Researcher: The target is Anaphase-promoting complex subunit 2 from Mesangiospermae.

Target sequence: MIDSSKTSVYGGSCEELLVGDEEGERCVASIEDQIRIEMTIYEKFIMGMLTNFGSMALDRIHNTLKMFCVADPTYDKSLQQLQSFLSGLVSEEKLELRDGMYFLKK

Starting minibinder sequence: SNLSAFKGISDEDMEYYLNMNSKFLKKMEKKDVKEFSEYDIYFLRQANRFLKRARIYIKRNKMKESFLKQAEELLKISDRLVKEVKALQ

Predicted complex (target, then binder):
Amino acid sequence: MIDSSKTSVYGGSCEELLVGDEEGERCVASIEDQIRIEMTIYEKFIMGMLTNFGSMALDRIHNTLKMFCVADPTYDKSLQQLQSFLSGLVSEEKLELRDGMYFLKK
Amino acid sequence: SNLSAFKGISDEDMEYYLNMNSKFLKKMEKKDVKEFSEYDIYFLRQANRFLKRARIYIKRNKMKESFLKQAEELLKISDRLVKEVKALQ
């Protein structure tokens, strides 16, 4: 079963027409929603790993995702894509990077 | 499905992944299956898939017997939890 939630969350009012309100069938919005859902899976996997192990280096996170996330969806990101994603999580203060190791932000 | 991701895996990495599954599954055993989140179920299924593949790879490549025993023990736990989840669906 495909994840039924394709809704984008926004702070705008009903006057501002935002793409992808619920079951939006627009190709671009649907593709971007699927990517966002996919990255949420990886974010939660990474947060769970760091909860269990305290810290992990980039290469370890990448290889672990490759080993474990093999269906629904399959992890197919490059190391550079992962690094960019992790940098975003650091900017959002969800993670901390120290001496090449990622930690959960308190 | 295939075992290509395991090709050339070191003892250190195999131990790391088996220990990761051990920690995860021990946490899951302490929770009521009815309380598993959507993500808990996803990760449980990934753990189960990993352990099935790891058991086959460890045997074929004659890796440490301790790895085989650990993989088989963890697989029993994950198989049971997967069945309990299916029974709720």

Modeller: All structures and outcomes here are computed predictions, and none has been confirmed by experiment.

Researcher: The first candidate is Phe43Leu/Phe50Tyr, in the binder's second helix. Phe43 rests against target Lys44 and Phe45, and Phe50 against target Met67 and Phe68. What happens?

Modeller: It is predicted to bind far worse, so the starting design stays. The complex cannot be placed reliably, leaving no new contacts to read. Removing one ring and adding a hydroxyl to the other may spoil the hydrophobic fit, but the effects cannot be separated.

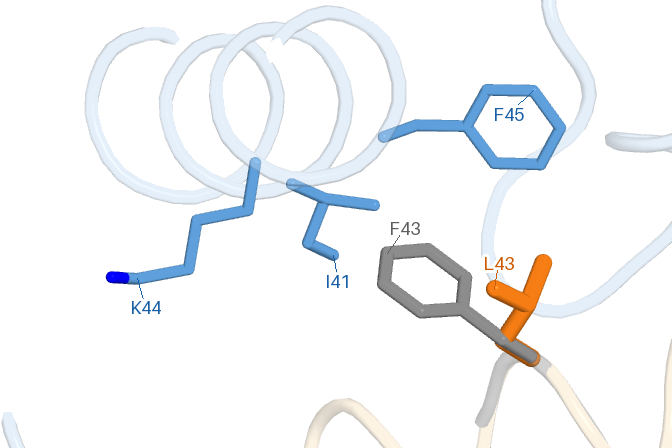
Phe43Leu overlaid on the earlier pose, with the old side chain gray, the new one orange, and target Ile41, Lys44 and Phe45 blue. Dashes in these pictures mark polar contacts in a single prediction; the discussion ignores those that don't recur across predictions.

Researcher: What about Asn21Phe, in the binder's first helix, where asparagine touches target Phe68?

Modeller: Predicted binding is worse. The new ring still meets target Phe68, but binder Tyr16 loses target Met56, binder Met20 loses target Thr64, and binder Lys23 loses its hydrogen bond to the target's Asn52 backbone. The extra bulk probably nudges the helix out of place.

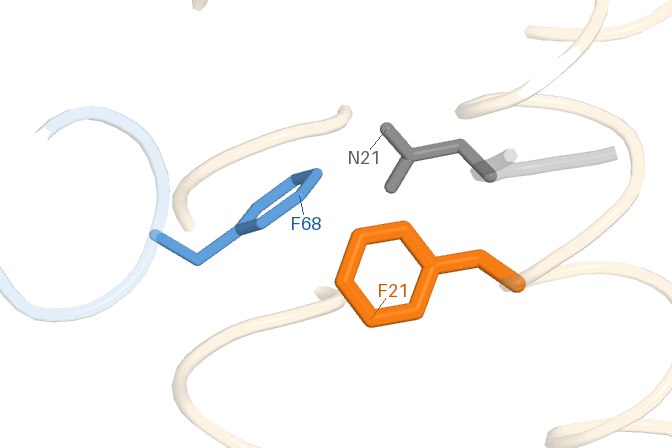
Binder mutation Asn21Phe beside target Phe68.

Researcher: Binder Tyr39, in the second helix, lies against target Thr40, Ile41 and Lys44. How does Tyr39Asp fare?

Modeller: This candidate is predicted to bind worse. Aspartate forms a salt bridge with target Lys44, and another appears between binder Arg49 and target Asp72, but position 39 no longer reaches target Thr40 or Ile41. The charge pairs apparently cannot replace the ring's broad coverage.

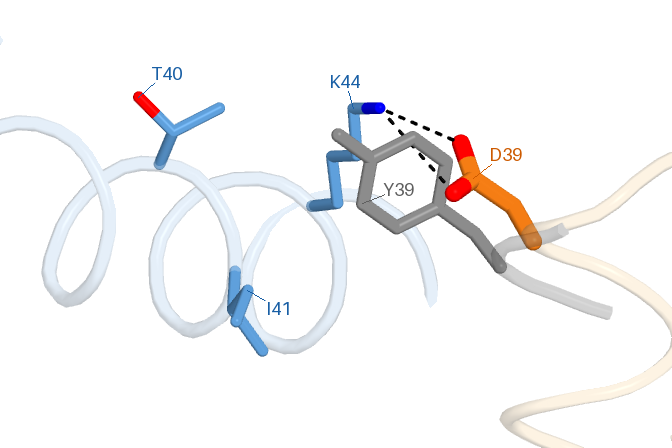
Tyr39Asp with target Thr40, Ile41 and Lys44.

Researcher: Tyr42Leu/Phe50His changes the same helix. Binder Tyr42 contacts target Ile41 and Cys69, while Phe50 covers target Met67 and Phe68. What is the result?

Modeller: Far worse binding is predicted, with no dependable arrangement of the two chains. Leucine is smaller than tyrosine and histidine more polar than phenylalanine, so either could suit these nonpolar patches poorly.

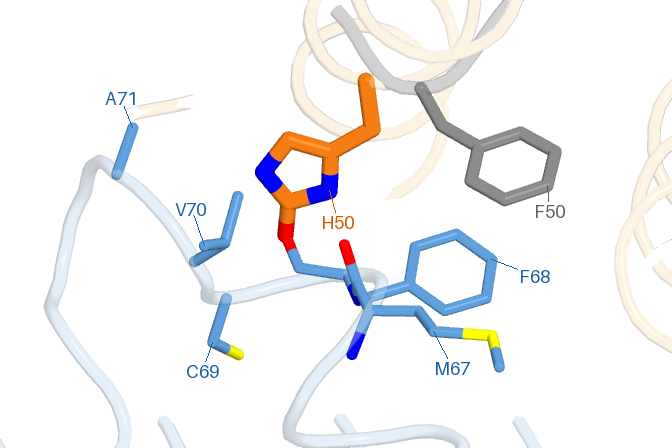
Phe50His near target Met67, Phe68 and Cys69.

Researcher: And Asp13Glu/Lys23Glu/Phe24Ile, in the first helix? Binder Asp13 makes a salt bridge with target Arg60. Binder Lys23 bonds to the target's Asn52 backbone and touches its Phe53, while binder Phe24 has no consistent target partner.

Modeller: It is predicted to bind far worse, and its placement is uncertain. A longer acid, a reversed charge and a lost ring arrive together, so none can be singled out.

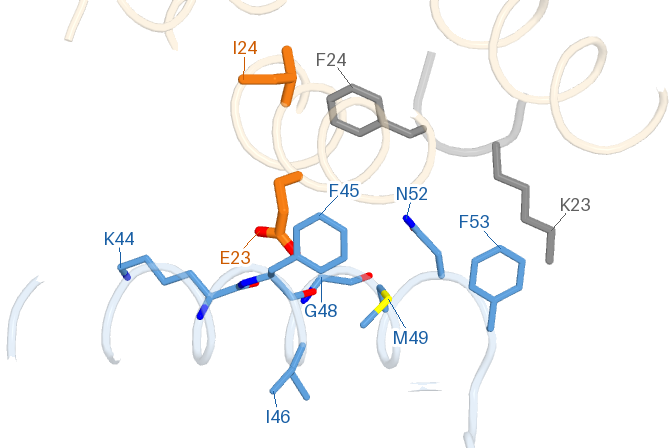
Lys23Glu/Phe24Ile superimposed on the earlier pose, near target Met49, Asn52 and Phe53.

Researcher: Tyr17Phe/Tyr39Lys/Arg53Tyr spans both helices. Binder Tyr17 meets target Thr64, Met67 and Phe68, Tyr39 covers the patch around target Lys44, and Arg53 hydrogen-bonds to the target's Met67 backbone. How does it compare?

Modeller: Predicted binding is far worse than for the best design so far, and no trustworthy complex emerges. The new lysine might repel target Lys44, and tyrosine might not reproduce arginine's backbone bond, though both are inferences.

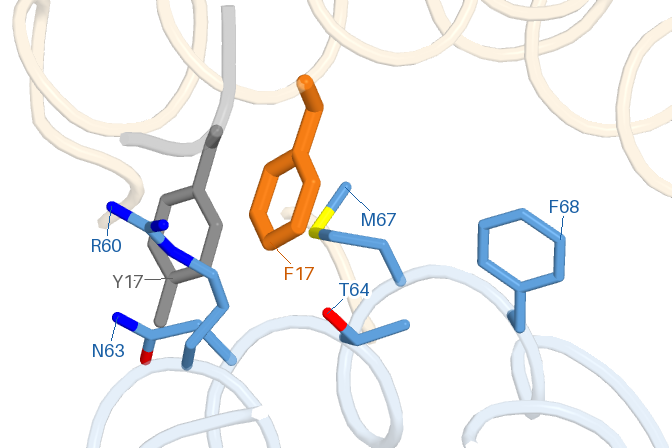
Tyr17Phe alongside target Thr64, Met67 and Phe68.

Researcher: What does Glu38Asn/Phe43Leu do? In the binder's second helix, Glu38 has no regular contact with the target, and Phe43 sits against target Lys44 and Phe45.

Modeller: The pair is predicted to bind worse. Binder Asn38 finds no stable partner, and Leu43 keeps only target Phe45. Binder Tyr39 gains a hydrogen bond to that residue's backbone but loses target Ile41, while binder Lys23 and Lys27 lose their bonds to target Asn52. Leucine may fill the space less well, although its effect is not isolated.

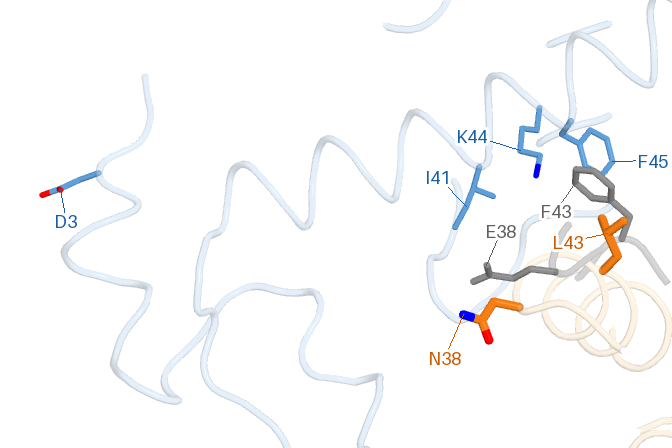
Glu38Asn/Phe43Leu with target Ile41, Lys44 and Phe45.

Researcher: Asp13Asn/Phe50Lys alters the binder's salt bridge partner for target Arg60 and its ring on target Met67 and Phe68. What follows?

Modeller: Binding is predicted to be far worse, without a reliable pose. Neutral asparagine cannot make a salt bridge, and burying lysine against hydrophobic residues is usually costly, so both could contribute.

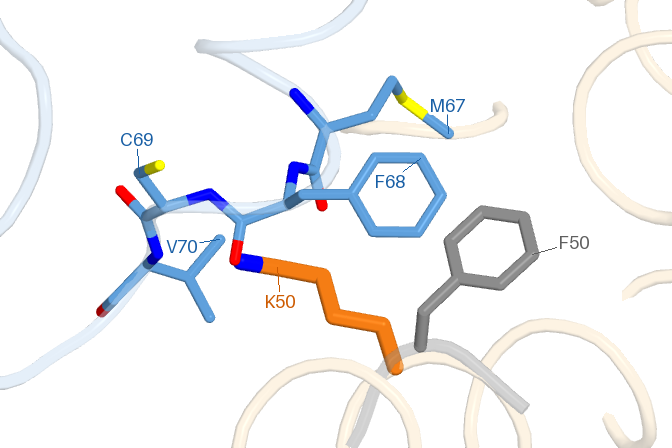
Phe50Lys placed on the earlier pose, beside target Met67, Phe68, Cys69 and Val70.

Researcher: Consider Ile9Met/Lys23Leu/Tyr39Gln. Binder Ile9, in a loop, only grazes target Met67. Lys23 engages target Asn52 and Phe53, and Tyr39 engages target Thr40, Ile41 and Lys44.

Modeller: That candidate is predicted to bind far worse. Methionine settles against target Met67, but leucine merely brushes target Asn52, and glutamine retains only target Lys44. The losses on the helices seem to outweigh the closer loop contact.

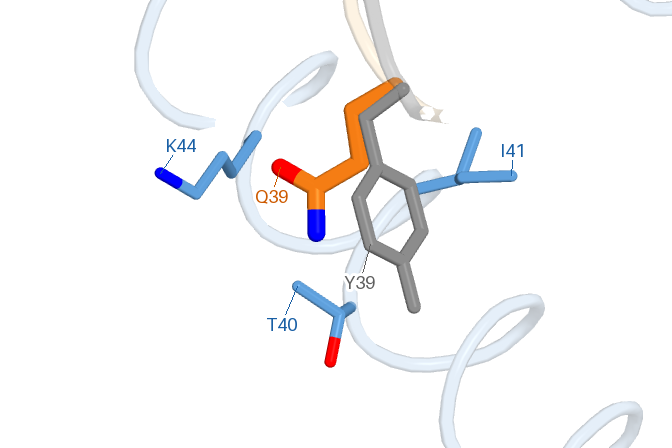
Tyr39Gln near target Thr40, Ile41 and Lys44, with the old binder overlaid on the new pose.

Researcher: What about Phe24Leu alone? That binder ring makes no lasting contact with the target.

Modeller: It is predicted to bind far worse, and the pose becomes uncertain. Target contacts do not explain this. The ring may brace the binder's own helices in a way that a smaller aliphatic side chain cannot.

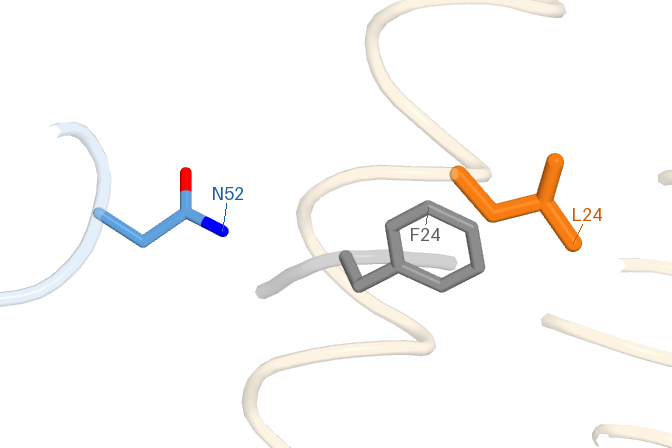
Phe24Leu superimposed on the earlier pose, with target Asn52.

Researcher: Tyr16Glu/Phe24Val changes that same ring along with binder Tyr16, which leans from the first helix onto target Met56 and Arg60. How does it do?

Modeller: Far worse, by the prediction, with no well-defined complex. Since replacing Phe24 alone is so damaging, valine could account for this, which leaves the glutamate's effect unknown.

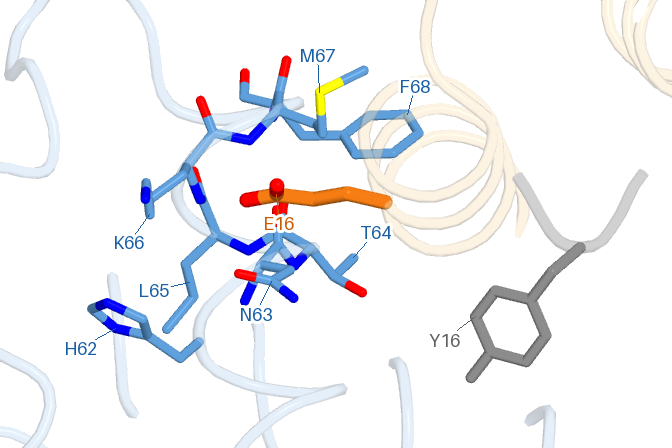
Tyr16Glu overlaid on the earlier pose, with target Asn63, Thr64 and Met67.

Researcher: In Met20Tyr/Phe24Met/Tyr39Leu, the original first-helix methionine nestles among target Met49, Phe53, Thr64 and Phe68. Binder Phe24 lacks a regular partner, and Tyr39 covers target Thr40, Ile41 and Lys44. What is predicted?

Modeller: Worse binding. Binder Tyr20 keeps target Phe53 and Phe68 and adds Asn52, but loses Met49 and Thr64. Binder Met24 skims target Asn52, Leu39 holds only target Lys44, and binder Lys23 loses its backbone bond. Poorer packing at several sites is a plausible cause.

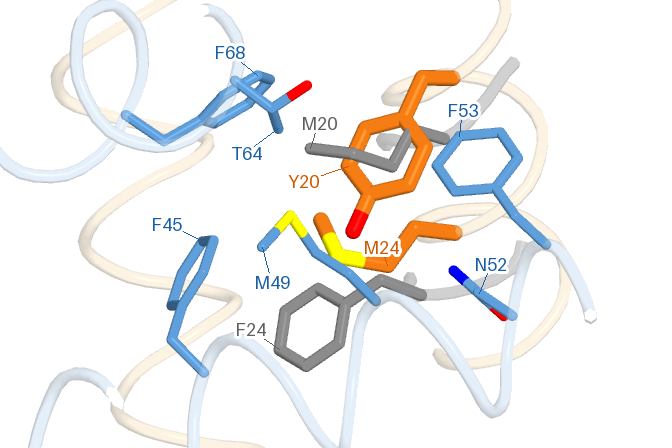
Met20Tyr/Phe24Met among target Met49, Asn52, Phe53, Thr64 and Phe68.

Researcher: And Tyr17Asn/Phe43Glu? Binder Tyr17 lies on target Thr64, Met67 and Phe68, and Phe43 on target Lys44 and Phe45.

Modeller: This one is predicted to bind far worse and has no credible pose. Smaller polar groups probably leave the hydrophobic surface poorly covered. The starting sequence remains the best design so far.

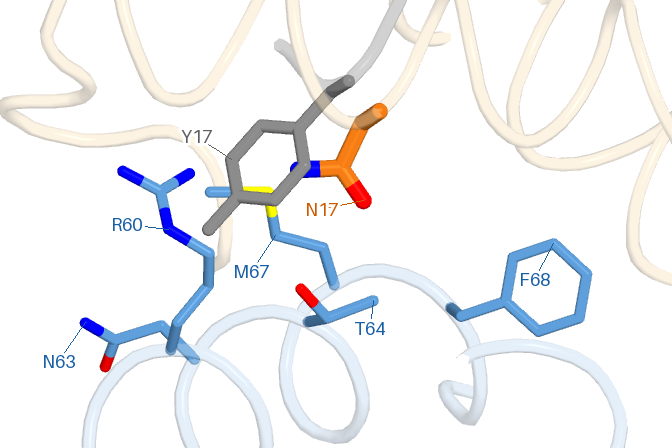
Tyr17Asn facing target Thr64, Met67 and Phe68.

Researcher: Ala5Pro falls in the binder's opening loop, where alanine touches target Met67. What does it do?

Modeller: It is predicted to bind better and becomes the best design so far. Proline touches the same target Met67, so no new partner explains the gain. Its ring restricts the backbone and may hold the loop in a suitable shape.

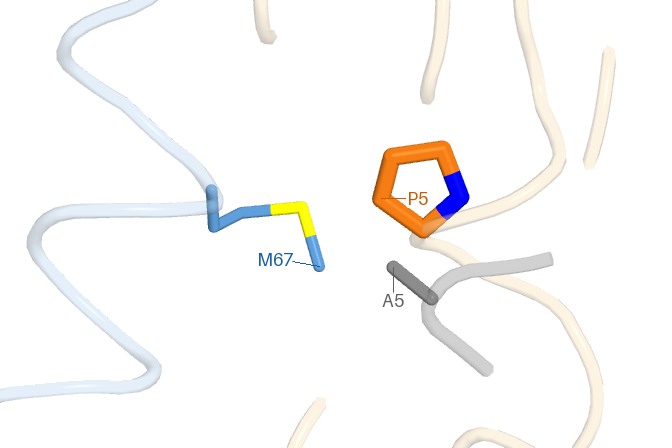
Ala5Pro next to target Met67.

Researcher: With Pro5 kept, what about Tyr16Glu/Gln46Phe? Binder Tyr16 now contacts target Phe53, Met56 and Arg60. Binder Gln46, in the second helix, touches target Phe68 and hydrogen-bonds to the backbone of target Val70 and Ala71.

Modeller: Better binding is predicted, and both mutations carry forward. The pose shifts, with binder Phe46 fitting against target Ile41, Phe45, Phe68 and Cys69, and binder Glu16 taking over from Asp13 in the salt bridge to target Arg60. Binder Asn2 gains target Val70, and Phe24 gains target Asn52 and Phe53, while binder Tyr17 loses target Thr64 and Met20 loses target Phe45. Filling a hydrophobic patch and repositioning a charge pair may both help.

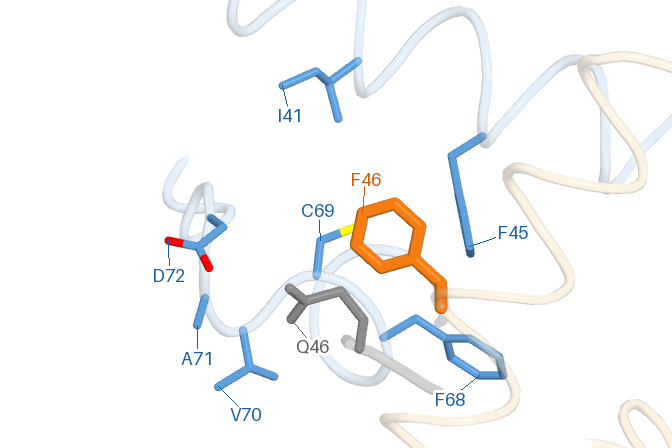
Gln46Phe among target Ile41, Phe45, Phe68 and Cys69.

Researcher: Phe6Leu/Lys23Glu/Asp40Asn builds on that design. Binder Phe6, in the loop, meets target Met67, Lys23 touches target Phe53, and Asp40, in the second helix, hydrogen-bonds to target Asn52. What is the outcome?

Modeller: The candidate is predicted to bind better, making it the best design so far. Each new residue keeps its predecessor's partner, and binder Phe24 loses target Phe53, so the contacts offer no clear explanation. A changed distribution of charge is one possibility.

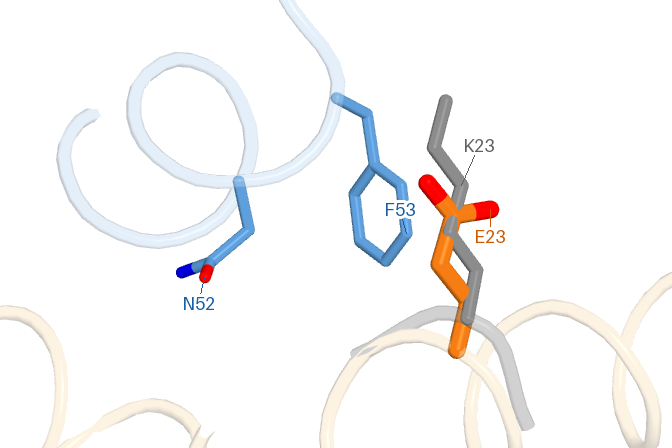
Lys23Glu beside target Asn52 and Phe53.

Researcher: From there, how does Glu23Ala/Ala47Lys/Arg49Lys fare? Binder Glu23 rests on target Phe53. In the second helix, Ala47 just reaches target Phe68, and Arg49 bonds to the target's Ala71 backbone and pairs with its Asp72.

Modeller: Predicted binding is far worse, so these mutations are dropped. The pose is too uncertain to interpret. Lysine at 47 may crowd a nonpolar space, and lysine at 49 may not match arginine's hydrogen bonding, but no mutation is isolated.

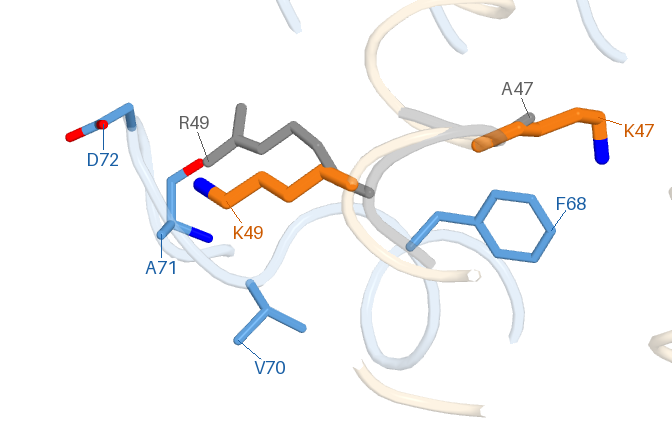
Ala47Lys/Arg49Lys overlaid on the earlier pose, with target Phe68, Val70, Ala71 and Asp72.

Researcher: Which design is best overall?

Modeller: The one carrying Ala5Pro/Phe6Leu/Tyr16Glu/Lys23Glu/Asp40Asn/Gln46Phe. It is predicted to bind far better than the start, with a confidently modelled interface.

Final sequence: SNLSPLKGISDEDMEEYLNMNSEFLKKMEKKDVKEFSEYNIYFLRFANRFLKRARIYIKRNKMKESFLKQAEELLKISDRLVKEVKALQ

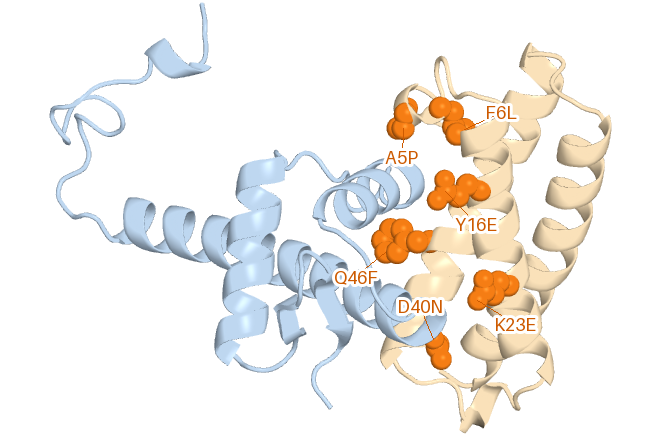
The whole final complex, with the target pale blue, the binder pale orange and side chains that differ from the start as orange spheres.

Researcher: What does this target want from a binder?

Modeller: The predictions favor a hydrophobic, largely aromatic center. Binder Tyr17 and Phe50 cover target Met67 and Phe68, while binder Met20, Phe43 and Phe46 extend that coverage across target Ile41, Phe45, Met49 and Phe53. Binder Tyr39 and Tyr42 lie against target Lys44, and the loop's Pro5 and Leu6 meet target Val70 and Met67, respectively.

Around this center they favor complementary polar groups: binder Glu16 for target Arg60, Glu38 for target Lys44, and Arg49 for target Asp72. Binder Lys27 and Asn40 hydrogen-bond to target Asn52, and binder Arg53 to the backbone of target Met67 and Phe68.

They disfavor a bulky ring at binder position 21, trading Tyr39 for a small acid, and replacing Phe24, even when it makes no direct contact. Candidates that alter the rings at binder positions 17, 42, 43 or 50 are also all predicted to bind worse, although that evidence comes only from combined mutations.